Scientist: The target is the cobalamin biosynthesis protein CbiX from Microbacteriaceae: MSARLPALVGISHGTSSPEGRRAVRGLHDAVVTAVAKLHPDATPSVRLGHVDVEQPDVPTTLASLEPDQPAVVVPLLLSAGYHVYVDLTEAVEAETERTARPVVLAGALGPDDRLTTVLLRRLREAGLGDDDRIVLAVAGSSDRRAVDDCRDMAARLAVASARDVSLGFLAAAEPRLPAAVAAASHERRGSGGGRVIVANYLLAPGYFDDLARAAGADVTARPLLVPGEAAPPELVAVVLDRYDAASGNLA

The starting design is a 90-residue minibinder: GKFFENFDAEHPASIFETAMFLLKEYEAGDEEAKEKLIKLIERHGLERIVEIAIALGDDEQIEELKSFLSEVFDEEEVEKLFEEAKRKKQ

Here is the predicted structure of the unmutated complex.
Amino acid sequence: MSARLPALVGISHGTSSPEGRRAVRGLHDAVVTAVAKLHPDATPSVRLGHVDVEQPDVPTTLASLEPDQPAVVVPLLLSAGYHVYVDLTEAVEAETERTARPVVLAGALGPDDRLTTVLLRRLREAGLGDDDRIVLAVAGSSDRRAVDDCRDMAARLAVASARDVSLGFLAAAEPRLPAAVAAASHERRGSGGGRVIVANYLLAPGYFDDLARAAGADVTARPLLVPGEAAPPELVAVVLDRYDAASGNLA
Amino acid sequence: GKFFENFDAEHPASIFETAMFLLKEYEAGDEEAKEKLIKLIERHGLERIVEIAIALGDDEQIEELKSFLSEVFDEEEVEKLFEEAKRKKQ
């Protein structure tokens, strides 16, 4: 068992954003380092692949593994809506059928208090003040379970920041982020010092980060991963925990 | 069809981001970006690209992409696809 730890196959959406690519690569590199430290005598392979846009894609990434090596696919996604889970599940099933290689799909990274810790750090870096109102920006999904997970993250952040946190969706669900920011701004009119600050519940820079920055808030915090900075250890720990949890399903 | 009923923004956002990036590179004079954008559209399908643009784009982005698509693909088909996608978004 221990001599045959499964590969950790991190799978991102893929992006054309150079900053987004660097950020995700940085997370991958931090996971490589952490896995090697945890398992120095029998270090499992760690791979990065992409659903689309970038190479290698999921089938190519899985094909790069040694014959017979079991794999755990860890989606590098804060929440995974219906289409993403369907796509990844189909890829995992196809690999198993084609090669008989044992492959399992891990859960998405959120919700998780360790992600809340990173969000609060980004807010503090953005200069979060005592009177600021927070709007949590989330990508959005038509899947109610994914939306409920985002509400869970907003509640966790409200506890950690000791203030109200409202949600704004960048796509699919309501309220949309510009409307949520406008509503928060209206409620703060006349307060004298409070601003509206966006907590950016996105993994990396990219199109949705651009939309979040354009939503009309006074300040927008950076996403969880910042290109050129070390990946947050909390995020690395979440990836490893999803890998460990799913590894039990390979036997 | 059912794209809007089961919409998940994260993957379509990556597709749209790439499409708009390549369009900007083409407009800046990178002819290779045009070929890459055509391949992206063919890989995902013209109808899906239009639906993604309507779901995620602002008016300026939609018009920029529509102009490119009308130049490269059948203009009447592109127009119909945009009108259908706008209707289905409801």

Colleague: All structures and binding effects here are computed predictions, not experimental findings.

Scientist: What happens with binder Ala13 to Phe and Arg43 to Gly?

Colleague: That is a predicted loss, so both are dropped. Ala13 rests against target Phe208, and Arg43 forms a salt bridge with target Asp52. The variant has no reliable placement, but a ring might crowd Phe208, and glycine cannot pair with a charge.

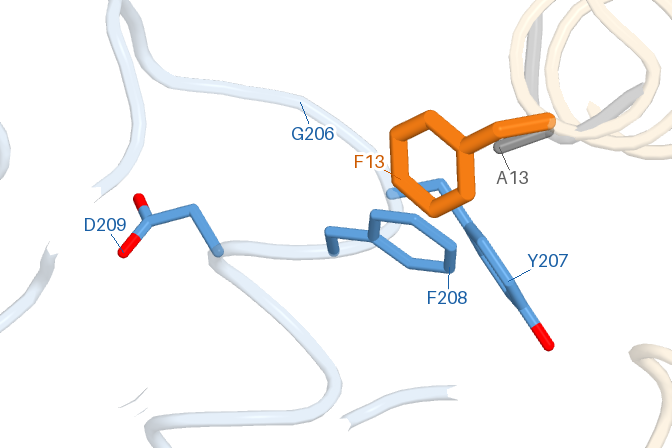
Ala13 to Phe, overlaid on the earlier pose near target Tyr207 and Phe208, with the old side chain gray, the new one orange and target residues blue. These views use one predicted model apiece and draw its polar contacts as dashes; a bond that most other predictions lack is treated as absent in the text.

Scientist: And Ala9 to Ile with Gln61 to Glu?

Colleague: Predicted affinity is lower. Ala9 grazes target Gly140 and Ala171, while Gln61 brushes target Tyr207. The new pose is uncertain, though branched isoleucine may be too bulky so near the target's backbone.

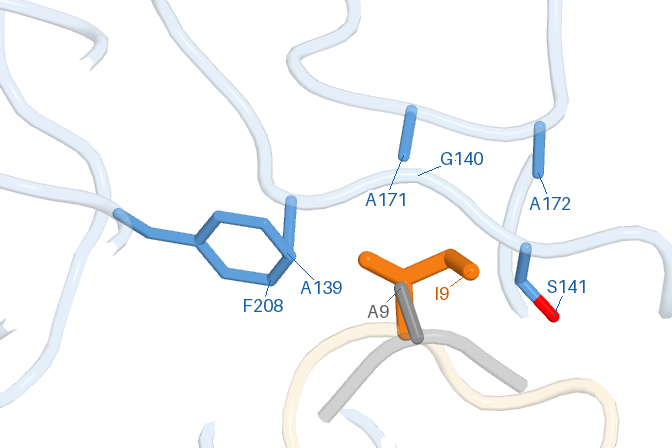
Ala9 to Ile beside target Gly140 and Ala171.

Scientist: What about Asn6 to Ala and Ala9 to Glu?

Colleague: The pair is predicted to impair binding, and no dependable pose emerges. Asn6 packs against target His83 and hydrogen-bonds to it through its own backbone. Alanine could keep that bond but offers less packing, and position 9 again grows larger.

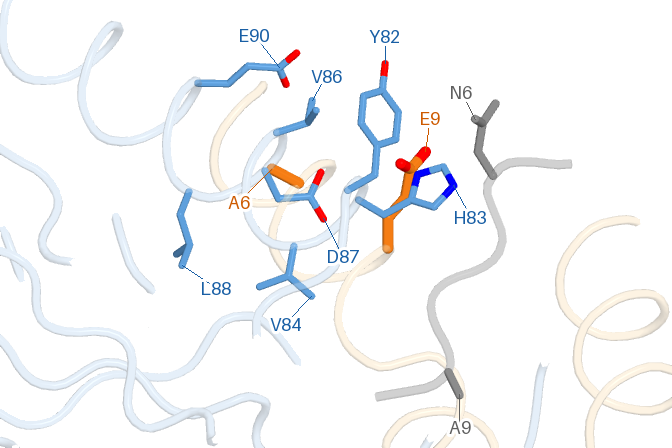
Asn6 to Ala and Ala9 to Glu, overlaid on the earlier pose near target His83 and Val84.

Scientist: How do His44 to Asn and Leu56 to Gln fare?

Colleague: They are expected to reduce affinity. His44 hydrogen-bonds to target Asp52; Leu56 lies against target Phe208, its backbone bonding to target Tyr207. The variant's position is unresolved, but asparagine may fall short of Asp52, and polar glutamine may suit Phe208 less well.

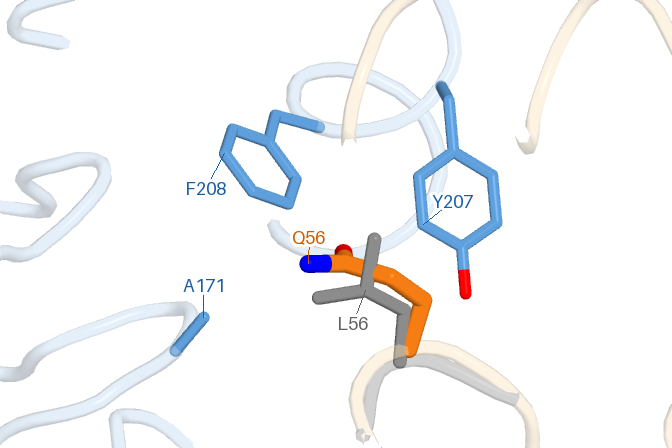
Leu56 to Gln, overlaid on the earlier pose by target Tyr207 and Phe208.

Scientist: Suppose we take Ile15 to His and Glu17 to Lys?

Colleague: That variant is inferior by the score, with no trustworthy pose. Ile15 only skims target Asp52, but Glu17 hydrogen-bonds to target Thr15, Ser16 and the Tyr207 backbone. Lysine's amine cannot accept hydrogen bonds as a carboxylate does, a plausible cause.

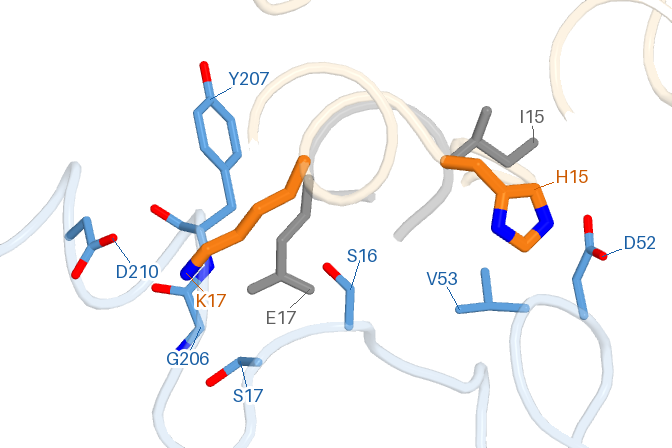
Glu17 to Lys and Ile15 to His, overlaid on the earlier pose near target Ser16, Asp52 and Tyr207.

Scientist: What of Glu10 to Ser and Ser14 to Phe?

Colleague: Together they give a predicted loss, so the start remains the best design so far. Both original residues lean on target His13. Shrinking one may leave a gap and enlarging the other may cause a clash, but the pose is too uncertain to tell.

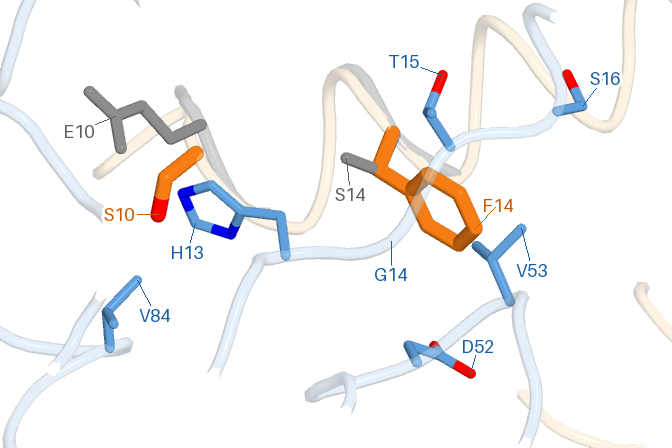
Glu10 to Ser and Ser14 to Phe, overlaid on the earlier pose around target His13.

Scientist: And Arg43 to Lys with Lys88 to Ile?

Colleague: This is a predicted gain, and both edits carry forward. Lys43 preserves the salt bridge to target Asp52, while position 88 makes no lasting contact either way. Elsewhere, the backbones of binder Glu5, Phe7 and Ala9 gain hydrogen bonds to target Ser142, Ser141 and Gly140, respectively, and binder Glu17 slips off target Gly206. The new bonds may explain the gain, though neither edit accounts for them directly.

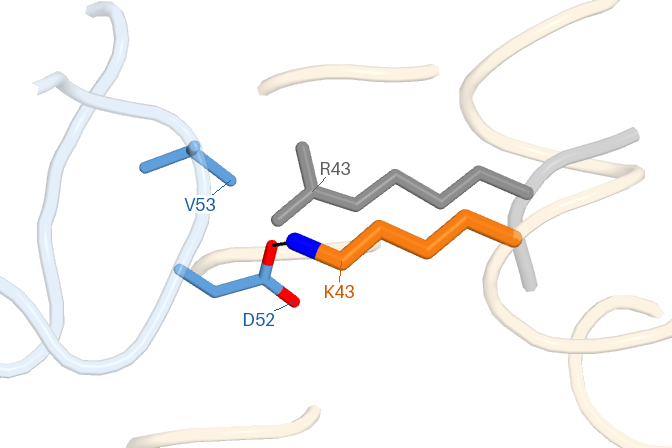
Arg43 to Lys beside target Asp52 and Val53.

Scientist: From there, what do Glu10 to Lys and Lys43 to Met do?

Colleague: Predicted affinity is far lower, and the binder has no clear placement. Glu10 hydrogen-bonds to target His13 and touches target Ala139. Reversing its charge may disturb that site, while neutral methionine cannot keep the salt bridge to target Asp52.

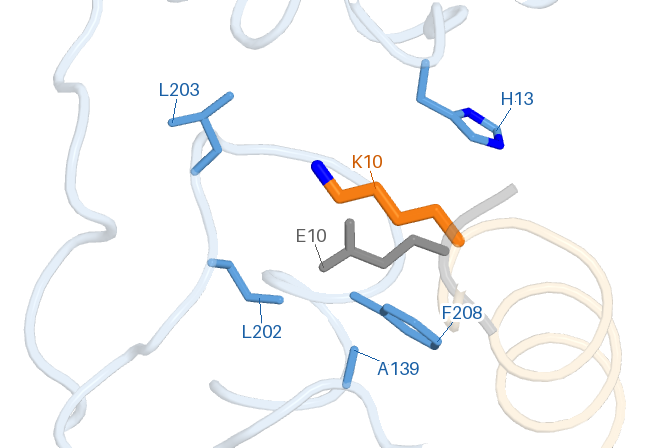
Glu10 to Lys near target His13 and Ala139.

Scientist: How about Ala9 to Gly and His11 to Ala?

Colleague: Predicted binding is essentially unchanged, and neither is kept. Gly9 retains the backbone bond with target Gly140 but gives up packing on target Ala139 and Phe208. Ala11 still touches target His13, losing target Val51 and Asp52. New bonds from binder Asp8 and Glu10 to the backbones of target Val84 and Leu203 may compensate.

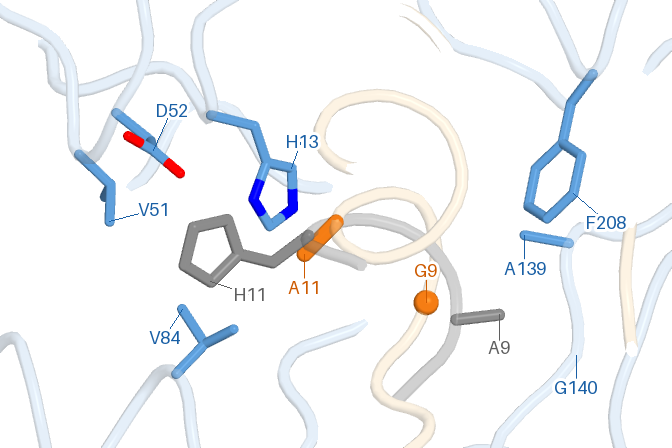
Ala9 to Gly and His11 to Ala near target His13, Asp52 and Gly140.

Scientist: What comes of Ala13 to Ser with Ala55 to Glu?

Colleague: A large predicted loss. Ala13 sits against target Phe208, and Ala55 has no persistent contact. With no credible pose for the variant, the contacts don't explain the drop.

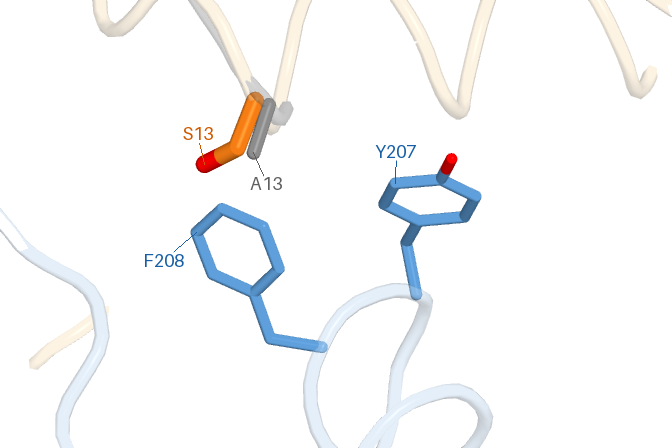
Ala13 to Ser, overlaid on the earlier pose by target Tyr207 and Phe208.

Scientist: And Ala55 to Glu with Gln61 to Met?

Colleague: These are expected to reduce affinity sharply, again leaving the pose unsettled. Gln61 hydrogen-bonds to target Tyr207 in the best design so far, and methionine is a poor substitute for its amide. Ala55 to Glu appears in both recent losses, but never alone, so its role is open.

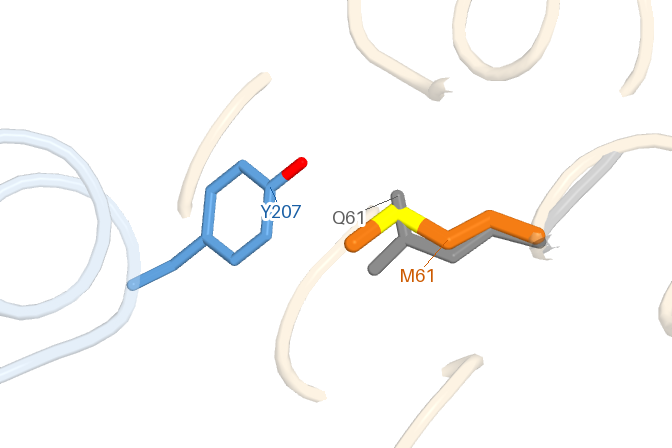
Gln61 to Met, overlaid on the earlier pose beside target Tyr207.

Scientist: What about Phe4 to Gln and Leu56 to Arg?

Colleague: The variant is far inferior by the score and cannot be placed reliably. Phe4 has only a glancing contact with target Ser142. The likelier culprit is arginine, which replaces a compact hydrophobic side chain against target Phe208 with a long, charged one.

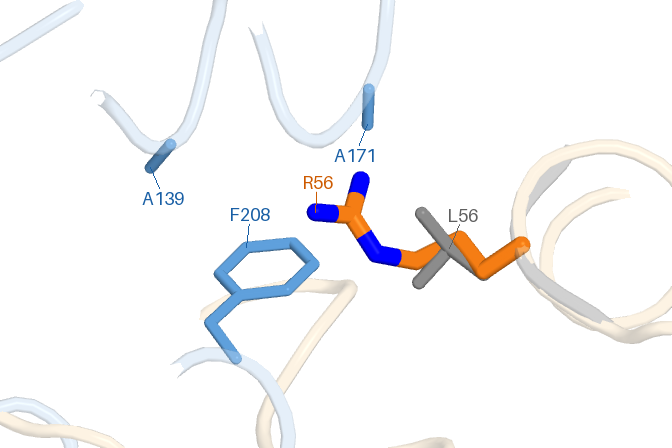
Leu56 to Arg, overlaid on the earlier pose near target Ala171 and Phe208.

Scientist: How does Pro12 to Ala with Ala13 to Ser do?

Colleague: It is predicted to improve binding greatly and becomes the best design so far. Position 12 stays off the target, and Ser13 packs against target Phe208 as alanine does. Binder Lys43 gains a bond to the backbone of target Val51, while binder Asp8, Glu10 and His11 shed some contacts. That hardly explains the gain; removing proline may let the first helix settle differently. Serine at 13 is evidently acceptable in this setting.

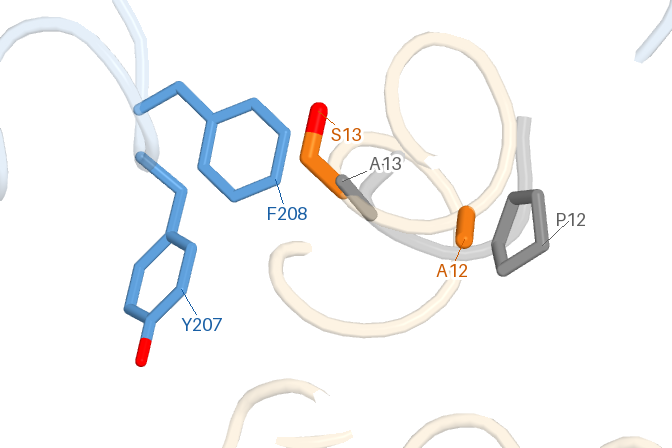
Ala13 to Ser and Pro12 to Ala near target Tyr207 and Phe208.

Scientist: And now Ala9 to Gly with Ala55 to Glu?

Colleague: They are expected to enhance affinity, and both stay. Gly9 loses packing but holds its backbone bond with target Gly140. Where alanine makes no steady contact, Glu55 packs against target Ala171, bonds to the backbone of target Ala172 and forms a salt bridge with target Arg176. These links plausibly outweigh binder Lys89 approaching that arginine's like charge. Given the earlier losses with Glu55, its value seems to depend on the accompanying edits.

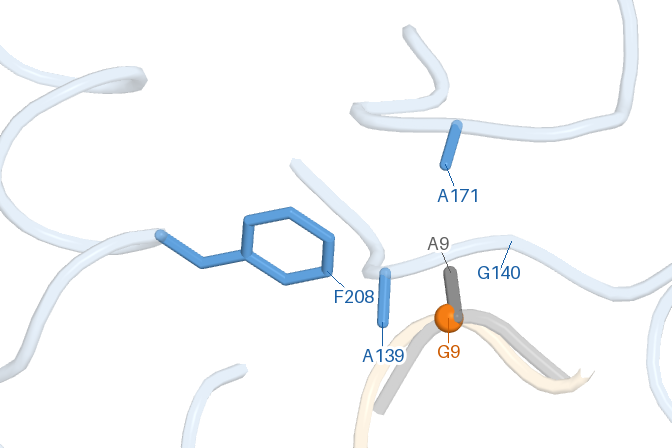
Ala9 to Gly beside target Ala139, Gly140 and Phe208.

Scientist: What follows from Lys43 to Ile and Leu56 to Phe?

Colleague: Predicted affinity falls steeply. Ile43 loses the salt bridge to target Asp52. Phe56 keeps leucine's contacts and adds packing on target Ala171 and Tyr207, but binder Gln61 loses its bond to Tyr207. Extra packing apparently cannot repay the lost polar links.

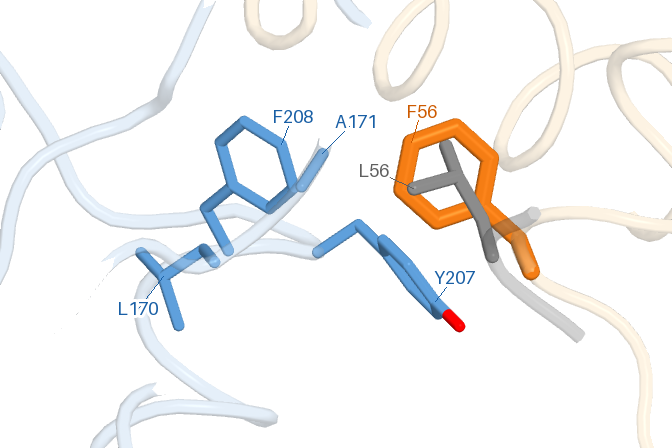
Leu56 to Phe among target Ala171, Tyr207 and Phe208.

Scientist: And His11 to Ala with Phe82 to Tyr?

Colleague: There is no appreciable predicted change, and neither is adopted. Ala11 loses target Val51 and the bond to target Asp52, and only grazes target His13. Position 82 remains clear of the target. As in the earlier round, His11 looks dispensable despite its contacts.

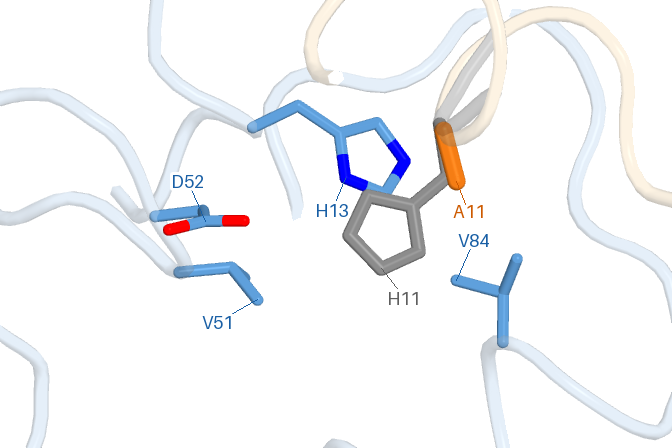
His11 to Ala near target His13, Val51 and Asp52.

Scientist: Which design is best overall?

Colleague: The one combining Ala9 to Gly, Pro12 to Ala, Ala13 to Ser, Arg43 to Lys, Ala55 to Glu and Lys88 to Ile. Its modelled interface is confident, and its predicted affinity is far higher than the start's: GKFFENFDGEHASSIFETAMFLLKEYEAGDEEAKEKLIKLIEKHGLERIVEIAIELGDDEQIEELKSFLSEVFDEEEVEKLFEEAKRIKQ

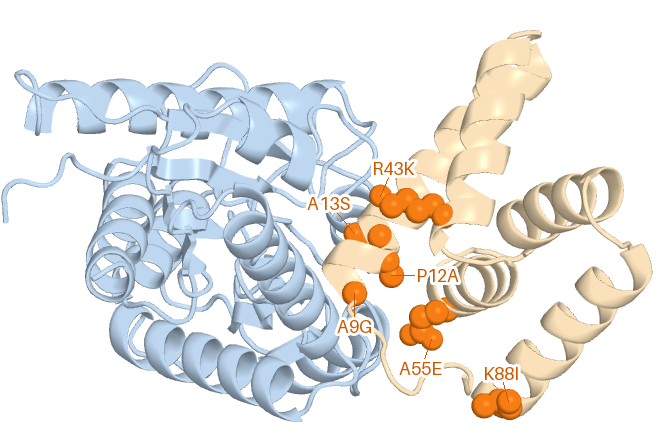
The final complex, with the target pale blue, the binder pale orange and side chains that differ from the start as orange spheres.

Scientist: So what does this target want from a binder?

Colleague: Edits come in pairs, so single preferences are inferences. The predictions favor a binder whose backbone at positions 5 to 9 bonds along target Gly140 to Ser142, with small residues at 9 and 13 and alanine rather than proline at 12. Target Asp52 suits a positive residue at binder position 43, supported by binder His44. Target Tyr207 and Phe208 suit binder Leu56, with Glu17 and Gln61 supplying hydrogen bonds. Binder Glu10 belongs against target His13, and binder Glu55 can pair with target Arg176 in the final setting.

The predictions disfavor bulk at binder positions 9, 13 and 14, charge reversal at 10 or 17, a neutral residue at 43, and polar or charged replacements for Leu56.